The target is a bacterial alkyl hydroperoxide reductase subunit C/thiol specific antioxidant domain-containing protein.

Target sequence: MIGRQRRAGPIGSTATLVASLFVMAGTWGCAHAQQGGQPGVQEDQSLPPAGYGTLRQEDVSLQLRAPSVQIQIVPLHEGVIRLLATDTYTSLHRLVESRRSEIDDAASRWGTREPRVFMVTFFGLEPEARFTPDELVIASQSRLFRPLAIIPLSPLWNNQQLNQRETARALYVFDDGIRLLDPFTVEYVTVRTTAWEQILRVLERERTSVLARASAERNP

Starting nanobody, numbered sequentially along the chain: DVQLVESGGGLVQPGGSLRLSCAYSGSLFMILAMDWYRQAPGKERELVAGIIILTPGGADSTNYADSVKGRFTISRDSAKNTVYLQMNSLKPEDTAVYYCNALFEYGVTDYNYWGQGTQVTVSS

Predicted structure:
Amino acid sequence: MIGRQRRAGPIGSTATLVASLFVMAGTWGCAHAQQGGQPGVQEDQSLPPAGYGTLRQEDVSLQLRAPSVQIQIVPLHEGVIRLLATDTYTSLHRLVESRRSEIDDAASRWGTREPRVFMVTFFGLEPEARFTPDELVIASQSRLFRPLAIIPLSPLWNNQQLNQRETARALYVFDDGIRLLDPFTVEYVTVRTTAWEQILRVLERERTSVLARASAERNP
Amino acid sequence: DVQLVESGGGLVQPGGSLRLSCAYSGSLFMILAMDWYRQAPGKERELVAGIIILTPGGADSTNYADSVKGRFTISRDSAKNTVYLQMNSLKPEDTAVYYCNALFEYGVTDYNYWGQGTQVTVSS
């Protein structure tokens, strides 16, 4: 019933909206190609400059608390890590580059051009804490994403067991369907976090400050 | 580089209280946990209390050895980069050198940094 009223009201009373939507979608969609169709051509121009960030790794980290492990998830996309303090950025950037061939191989196998890479750390909260690497998944845009590949960074990752205060770390490679500029949910077995929504506001503020700092250095 | 400085140790009578402090400084690395350990003469170093720093969402995650539960409280002041151990109802068995430990992440490597230790002596 509401759908019939909406169809008649919006479409009928706003013929300019329907015509504007078709005209704007056809014309304005093409006119906004740098946003919708060609962000890759201008990605470097849209990225914040490296070397001007002040954030700590914890400011961009997601956390999950399961009964026996705590999990940290850090997006390693350049649009995020360039907002970190320089030494932290450099460390994470070099980490990604040192595994670039493994990341690219995984992306190629699954037909993904710009994979979303995350550093995931499991932290043991008790003796003999077990963890299940492939139970960490991401919900974005009403789709569920499983890792395309998991690249271990810790020698004992495959043991899937930690003592208290031990860590195990890996790079998780996901499909480029995950939209880092929108809220997403990280889930592990039965626990989940939506804290990325709050982190996005921190990133937006720091991005503005980074651009201002870079501009001030060019034009003292 | 990370530096840890403990303070607050001393001599106290049984039933008394002390507050230990551990101030840390260094780069903007990820601090994963801050812990208090103790070592009495002739014994192995043991965990006394710990706090997990990786709990964005407001709630600190703390844990205690059974021998100190209800008597000791760990807390932190993130603005001062300091972790505290409030020790109440002290017993002679609490006599030990107390050490602060920071577990932090740099790149893909985790590091444990230890303070120099502070002596706590509980005797009449």
């Amino acid at each position: 019933m509401i759908g019939r009223q909406r169809r008649a009201g919006p479409i009928g009373s706003t013929a300019t909206l329907v015509a504007s939507l078709f005209v704007m979608a056809g014309t304005w969609g093409c006119a906004h190609a740098q946003q919708g169709g060609q962000p890759g051509v201008q990605e470097d121009q849209s990225l914040p400059p490296a070397g001007y960030g002040t954030l700590r790794q914890e400011d961009v980290s997601l956390q999950l608390r399961a009964p026996s492990v705590q999990i940290q998830i850090v997006p390693l996309h350049e649009g995020v890590i360039r907002l970190l303090a320089t030494d932290t950025y450099t460390s994470l950037h070099r980490l990604v580059e040192s595994r670039r061939s493994e990341i690219d191989d995984a992306a190629s196998r699954w037909g993904t051009r710009e994979p979303r890479v995350f550093m995931v750390t499991f932290f043991g909260l008790e003796p003999e804490a077990r963890f299940t690497p492939d139970e960490l998944v991401i919900a974005s845009q009403s789709r569920l994403f499983r890792p395309l590949a998991i690249i271990p960074l810790s020698p004992l990752w495959n043991n899937q067991q930690l003592n208290q205060r031990e860590t195990a770390r890996a790079l998780y490679v996901f499909d480029d369907g995950i939209r880092l500029l929108d809220p997403f949910t990280v889930e592990y077995v039965t626990v989940r976090t939506t804290a990325w929504e709050q982190i996005l506001r921190v990133l937006e503020r720091e991005r503005t400050s980074v651009l201002a700092r870079a501009s001030a250095e060019r034009n003292p | 580089d990370v530096q840890l400085v403990e303070s607050g140790g001393g001599l106290v009578q049984p039933g008394g209280s002390l507050r230990l402090s551990c101030a840390y400084s260094g780069s903007l690395f990820m601090i994963l946990a801050m812990d208090w350990y103790r070592q009495a003469p002739g014994k192995e170093r043991e965990l006394v209390a710990g706090i997990i720093i990786l709990t964005p969402g407001g709630a600190d995650s703390t844990n205690y050895a059974d021998s100190v539960k209800g008597r000791f409280t760990i807390s932190r002041d993130s603005a001062k980069n300091t972790v505290y151990l409030q020790m109440n109802s002290l017993k002679p068995e609490d006599t030990a050198v107390y050490y602060c430990n920071a577990l932090f992440e740099y790149g893909v490597t985790d590091y444990n940094y230890w303070g120099q230790g502070t002596q706590v002596t509980v005797s009449s």

All structures and binding effects described here are computed, not measured.

## Mutant 1: position 32

What does L to N at position 32, in the binder's CDR1, do?

Result: It is predicted to diminish binding. L32 rests against the target's F123, whereas the mutant cannot be reliably placed on the target. That aromatic ring probably needs a nonpolar partner.

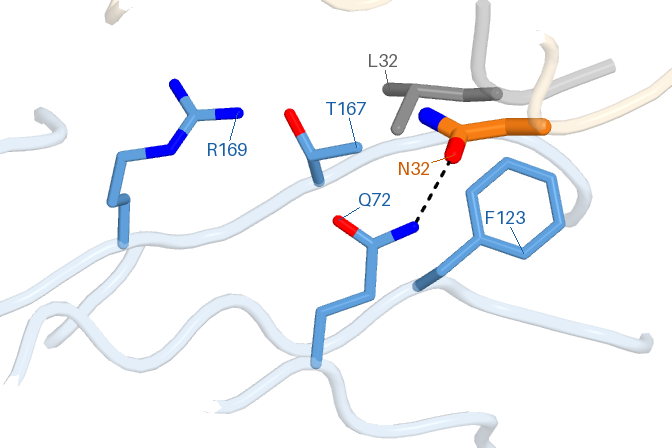
L to N at position 32 near target Q72, F123, T167 and R169, with the old side chain gray, the new one orange and target residues blue. Only one of the repeated predictions is pictured each time, with dashes for its possible hydrogen bonds; the text goes by what most predictions agree on, which may be fewer bonds.

## Mutant 2: position 107

How does G to M at position 107, in CDR3, fare?

Result: The substitution is computed to be unfavorable. The glycine only brushes target S91, M119 and R169, and with methionine no convincing binding arrangement emerges. A long side chain may be hard to accommodate here.

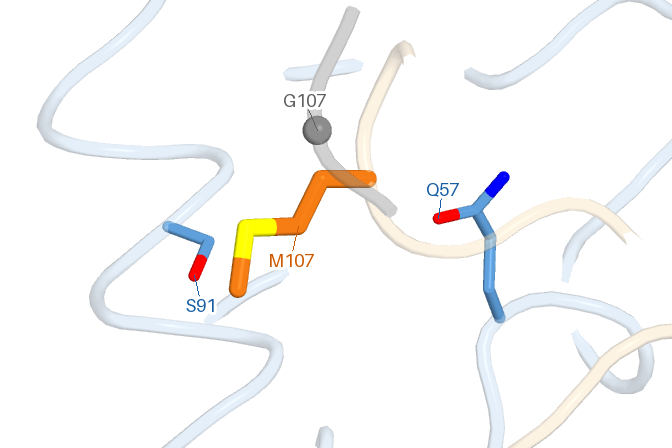
G to M at position 107, with target Q57 and S91.

## Mutant 3: position 52

What follows from I to L at position 52, in CDR2?

Result: Predicted affinity decreases. I52 lies against target F123, L125 and R165, while the leucine mutant's placement is uncertain. The two side chains are hydrophobic isomers, so shape is the likely issue.

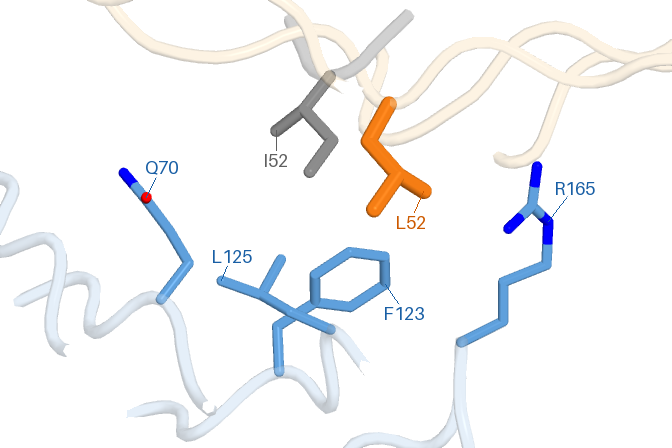
I to L at position 52, with target Q70, F123, L125 and R165.

## Mutant 4: positions 56 and 106

What happens with P to N at position 56, in CDR2, plus Y to H at position 106, in CDR3?

Result: The pair is predicted to be beneficial and becomes the reference. Y106 only skims target D87 and S91, but H106 settles against D87 and T88 and hydrogen-bonds to T88. N56 grazes target Q63, where proline had no lasting contact. The binder's G107 also gains a backbone hydrogen bond to target Q57. Neither substitution is tried alone, so the credit cannot be divided.

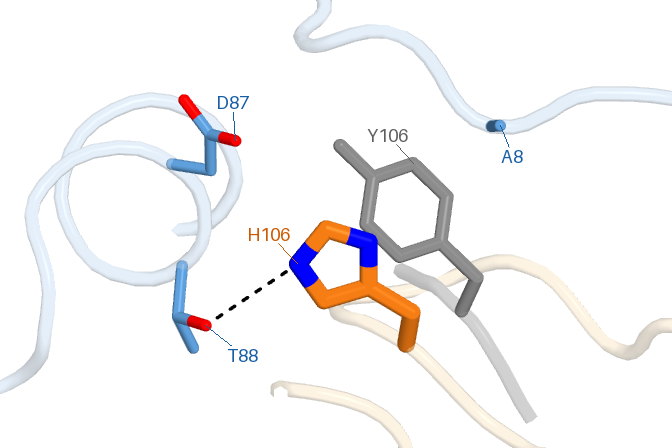
Y to H at position 106, the old binder overlaid on the new pose, with target A8, D87 and T88.

## Mutant 5: position 108

What is the effect of V to A at position 108, in CDR3?

Result: Predicted affinity increases greatly, making this the new reference. Alanine keeps the backbone hydrogen bond to target R169 and gives up valine's contact with L95. The contacts do not explain the gain, though a smaller residue may let the loop sit more comfortably.

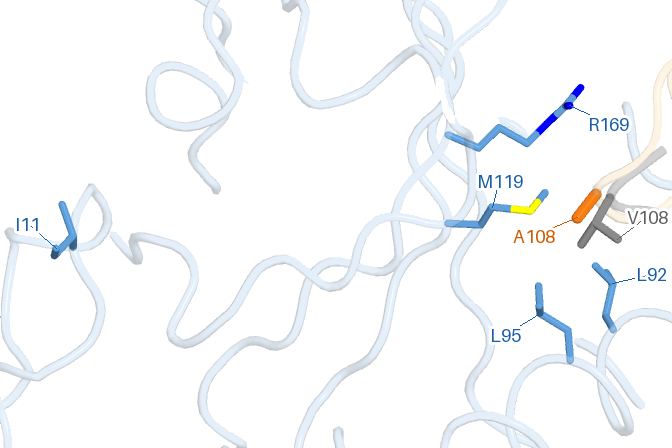
V to A at position 108, with target I11, L92, L95, M119 and R169.

## Mutant 6: positions 33 and 54

How about A to W at position 33, in CDR1, with L to W at position 54, in CDR2?

Result: The combination is predicted to be neutral, and the reference stands. W33 adds target F123 to alanine's contact with R165, and W54 adds Q63 and L64 to leucine's R65 and Q70. However, the binder's L32 and L103 lose F123, and its D110 stops packing against T167. The large rings seem to trade old contacts for new ones.

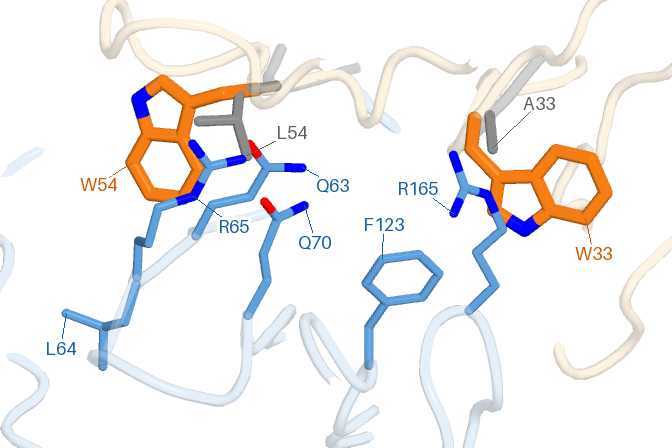
A to W at position 33 and L to W at position 54, with target Q63, L64, R65, Q70, F123 and R165.

## Mutant 7: position 109

Does T to D at position 109, in CDR3, matter?

Result: Predicted affinity is essentially unchanged, and the substitution is not kept. Both residues sit at the fringe of target R169, and the added negative charge forms no salt bridge.

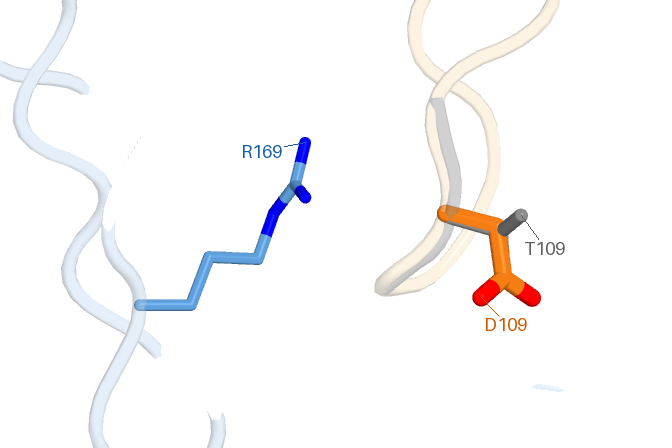
T to D at position 109, with target R169.

## Mutant 8: position 35

What comes of D to N at position 35, in CDR1?

Result: This is predicted to be deleterious. Asparagine still touches target R165, but a hydrogen bond replaces the salt bridge, and the binder's E105 stops packing against R169. Since the two side chains are similar in size, the lost charge is the likely cause.

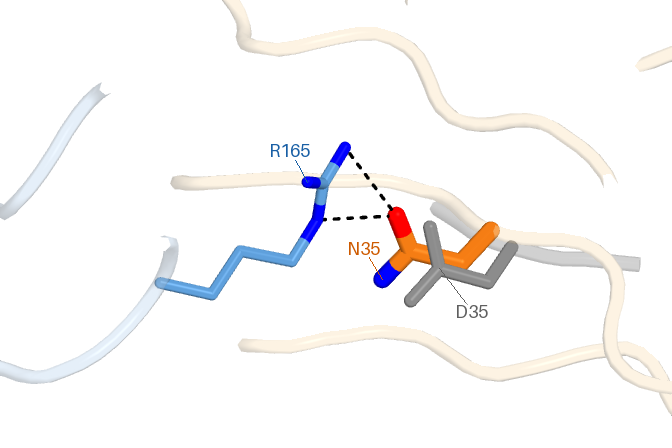
D to N at position 35, with target R165.

## Mutant 9: position 54

How does L to E at position 54 compare?

Result: Its computed effect is neutral, so leucine stays. Glutamate forms a salt bridge with target R65 but loses leucine's contact with Q70, and the two effects may cancel.

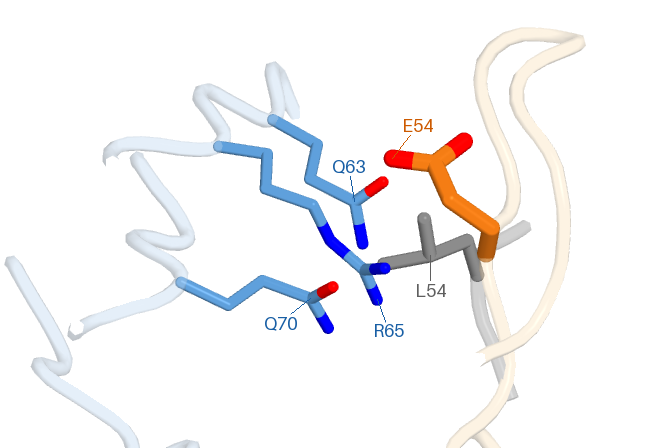
L to E at position 54, with target Q63, R65 and Q70.

## Mutant 10: position 107

What does G to I at position 107 bring?

Result: It is computed to be strongly unfavorable. Isoleucine keeps the backbone hydrogen bond to target Q57 and presses against the helical residues T88, S91 and L92. The binder's I53 and L54 also gain contacts with target Q70 and Q63, but its H106 loses the hydrogen bond to T88. Despite the added contacts, bulk here probably strains the loop.

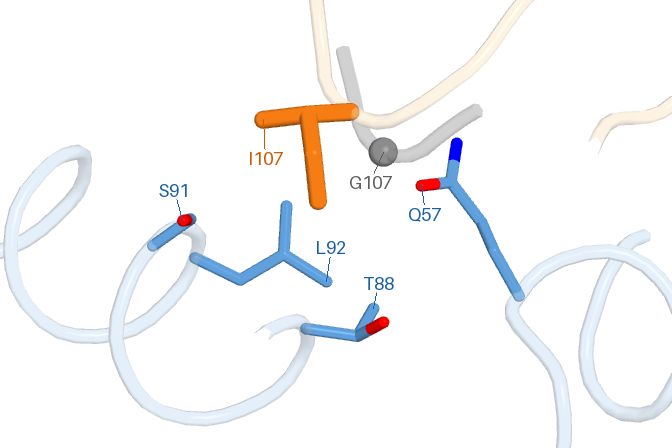
G to I at position 107, the old binder overlaid on the new pose, with target Q57, T88, S91 and L92.

## Mutant 11: positions 28 and 107

What if L to V at position 28, in CDR1, accompanies G to E at position 107?

Result: Predicted affinity decreases sharply. V28 loses leucine's contact with target A85 and only grazes T88. E107 keeps the backbone bond to Q57, touches T88 and hydrogen-bonds to S91, but brings its negative charge close to the target's D87. Repulsion may contribute, along with the bulk common to every replacement tried at 107, although the share due to V28 is unknown.

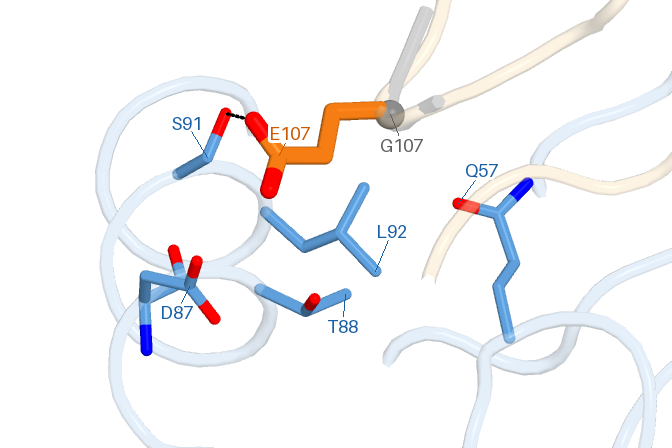
G to E at position 107, with target Q57, D87, T88, S91 and L92.

## Mutant 12: position 110

Where does D to S at position 110, in CDR3, lead?

Result: It is predicted to diminish binding. D110 hydrogen-bonds to target T167 and forms a salt bridge with R169, whereas serine offers only a hydrogen bond to R169. The binder shifts, and its E105 loses both the bond to Q57 and its packing against R169. The aspartate appears to anchor CDR3.

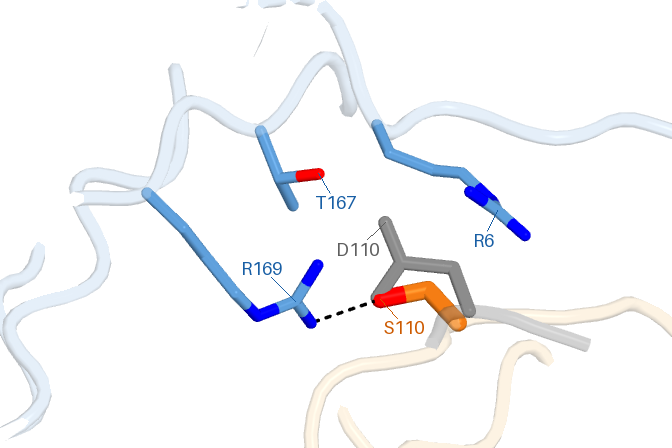
D to S at position 110, with target R6, T167 and R169.

## Mutant 13: positions 35 and 110

What about D to S at both positions 35 and 110?

Result: The pair is predicted to be highly deleterious. The salt bridges to target R165 and R169 become hydrogen bonds. The binder's Y37 and N101 pick up bonds to R165, but its L32, I52 and L54 lose contact with F123, R165 and R65, respectively. The drop exceeds that for serine at 110 alone, again suggesting that the charge at 35 matters.

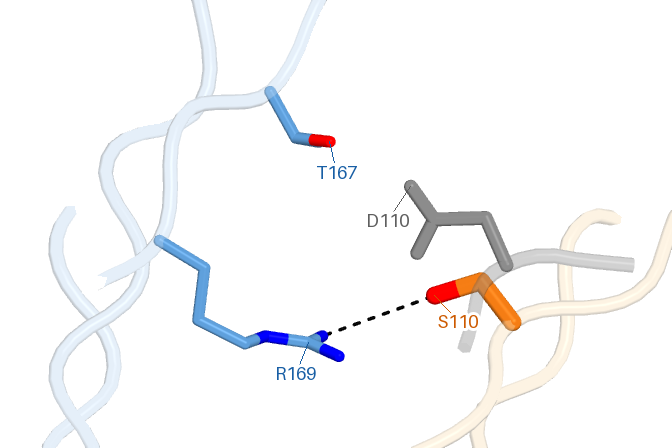
D to S at position 110, with target T167 and R169.

## Mutant 14: position 52

How does I to F at position 52 turn out?

Result: It is predicted to boost binding and becomes the reference. Phenylalanine keeps isoleucine's contacts with target F123, L125, Q164 and R165 and adds a backbone hydrogen bond to R65. The binder's M30, L32 and A33 gain contacts with S61, Q72 and F123, respectively, while its framework residue N63 loses a hydrogen bond to R165. A flat ring may fit this patch better than either isoleucine or leucine.

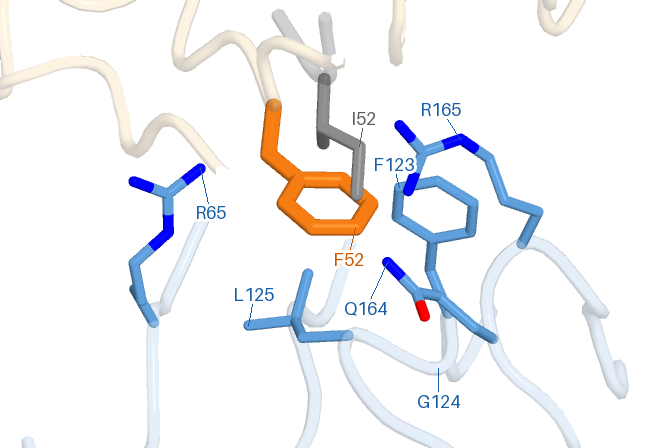
I to F at position 52, with target R65, F123, G124, L125, Q164 and R165.

## What the predictions favor

Mutant 14 is the best design overall, carrying F52, N56, H106 and A108. It has a confidently modelled interface and is predicted to bind far better than the starting nanobody.

Final sequence: DVQLVESGGGLVQPGGSLRLSCAYSGSLFMILAMDWYRQAPGKERELVAGIFILTNGGADSTNYADSVKGRFTISRDSAKNTVYLQMNSLKPEDTAVYYCNALFEHGATDYNYWGQGTQVTVSS

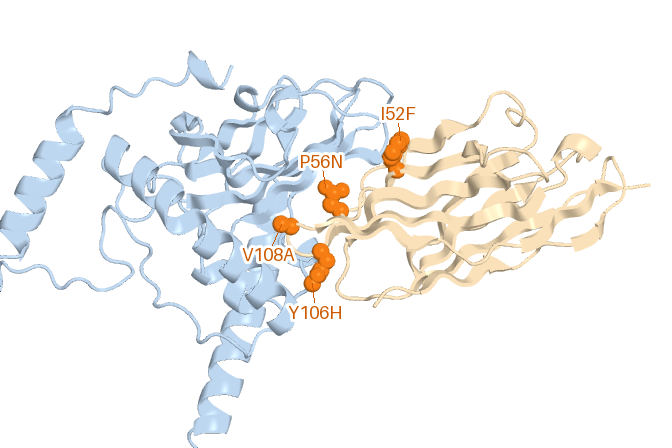
The final complex, with the target pale blue, the binder pale orange and the side chains that differ from the start as orange spheres.

The predictions favor nonpolar side chains around target F123, especially the binder's L32 and F52, with A33 and L103 alongside. They also favor acidic partners for the target's arginines: D35 for R165, and D110 for R169, which E105 engages too. In CDR3, H106 reaches target T88, while small residues, glycine at 107 and alanine at 108, bond to Q57 and R169 through their backbones. Positions 54 and 109 tolerate the changes tried.

On this evidence, avoid neutralizing D35 or D110, enlarging 107, or placing asparagine at 32 or leucine at 52. Extra contacts alone do not ensure higher predicted affinity.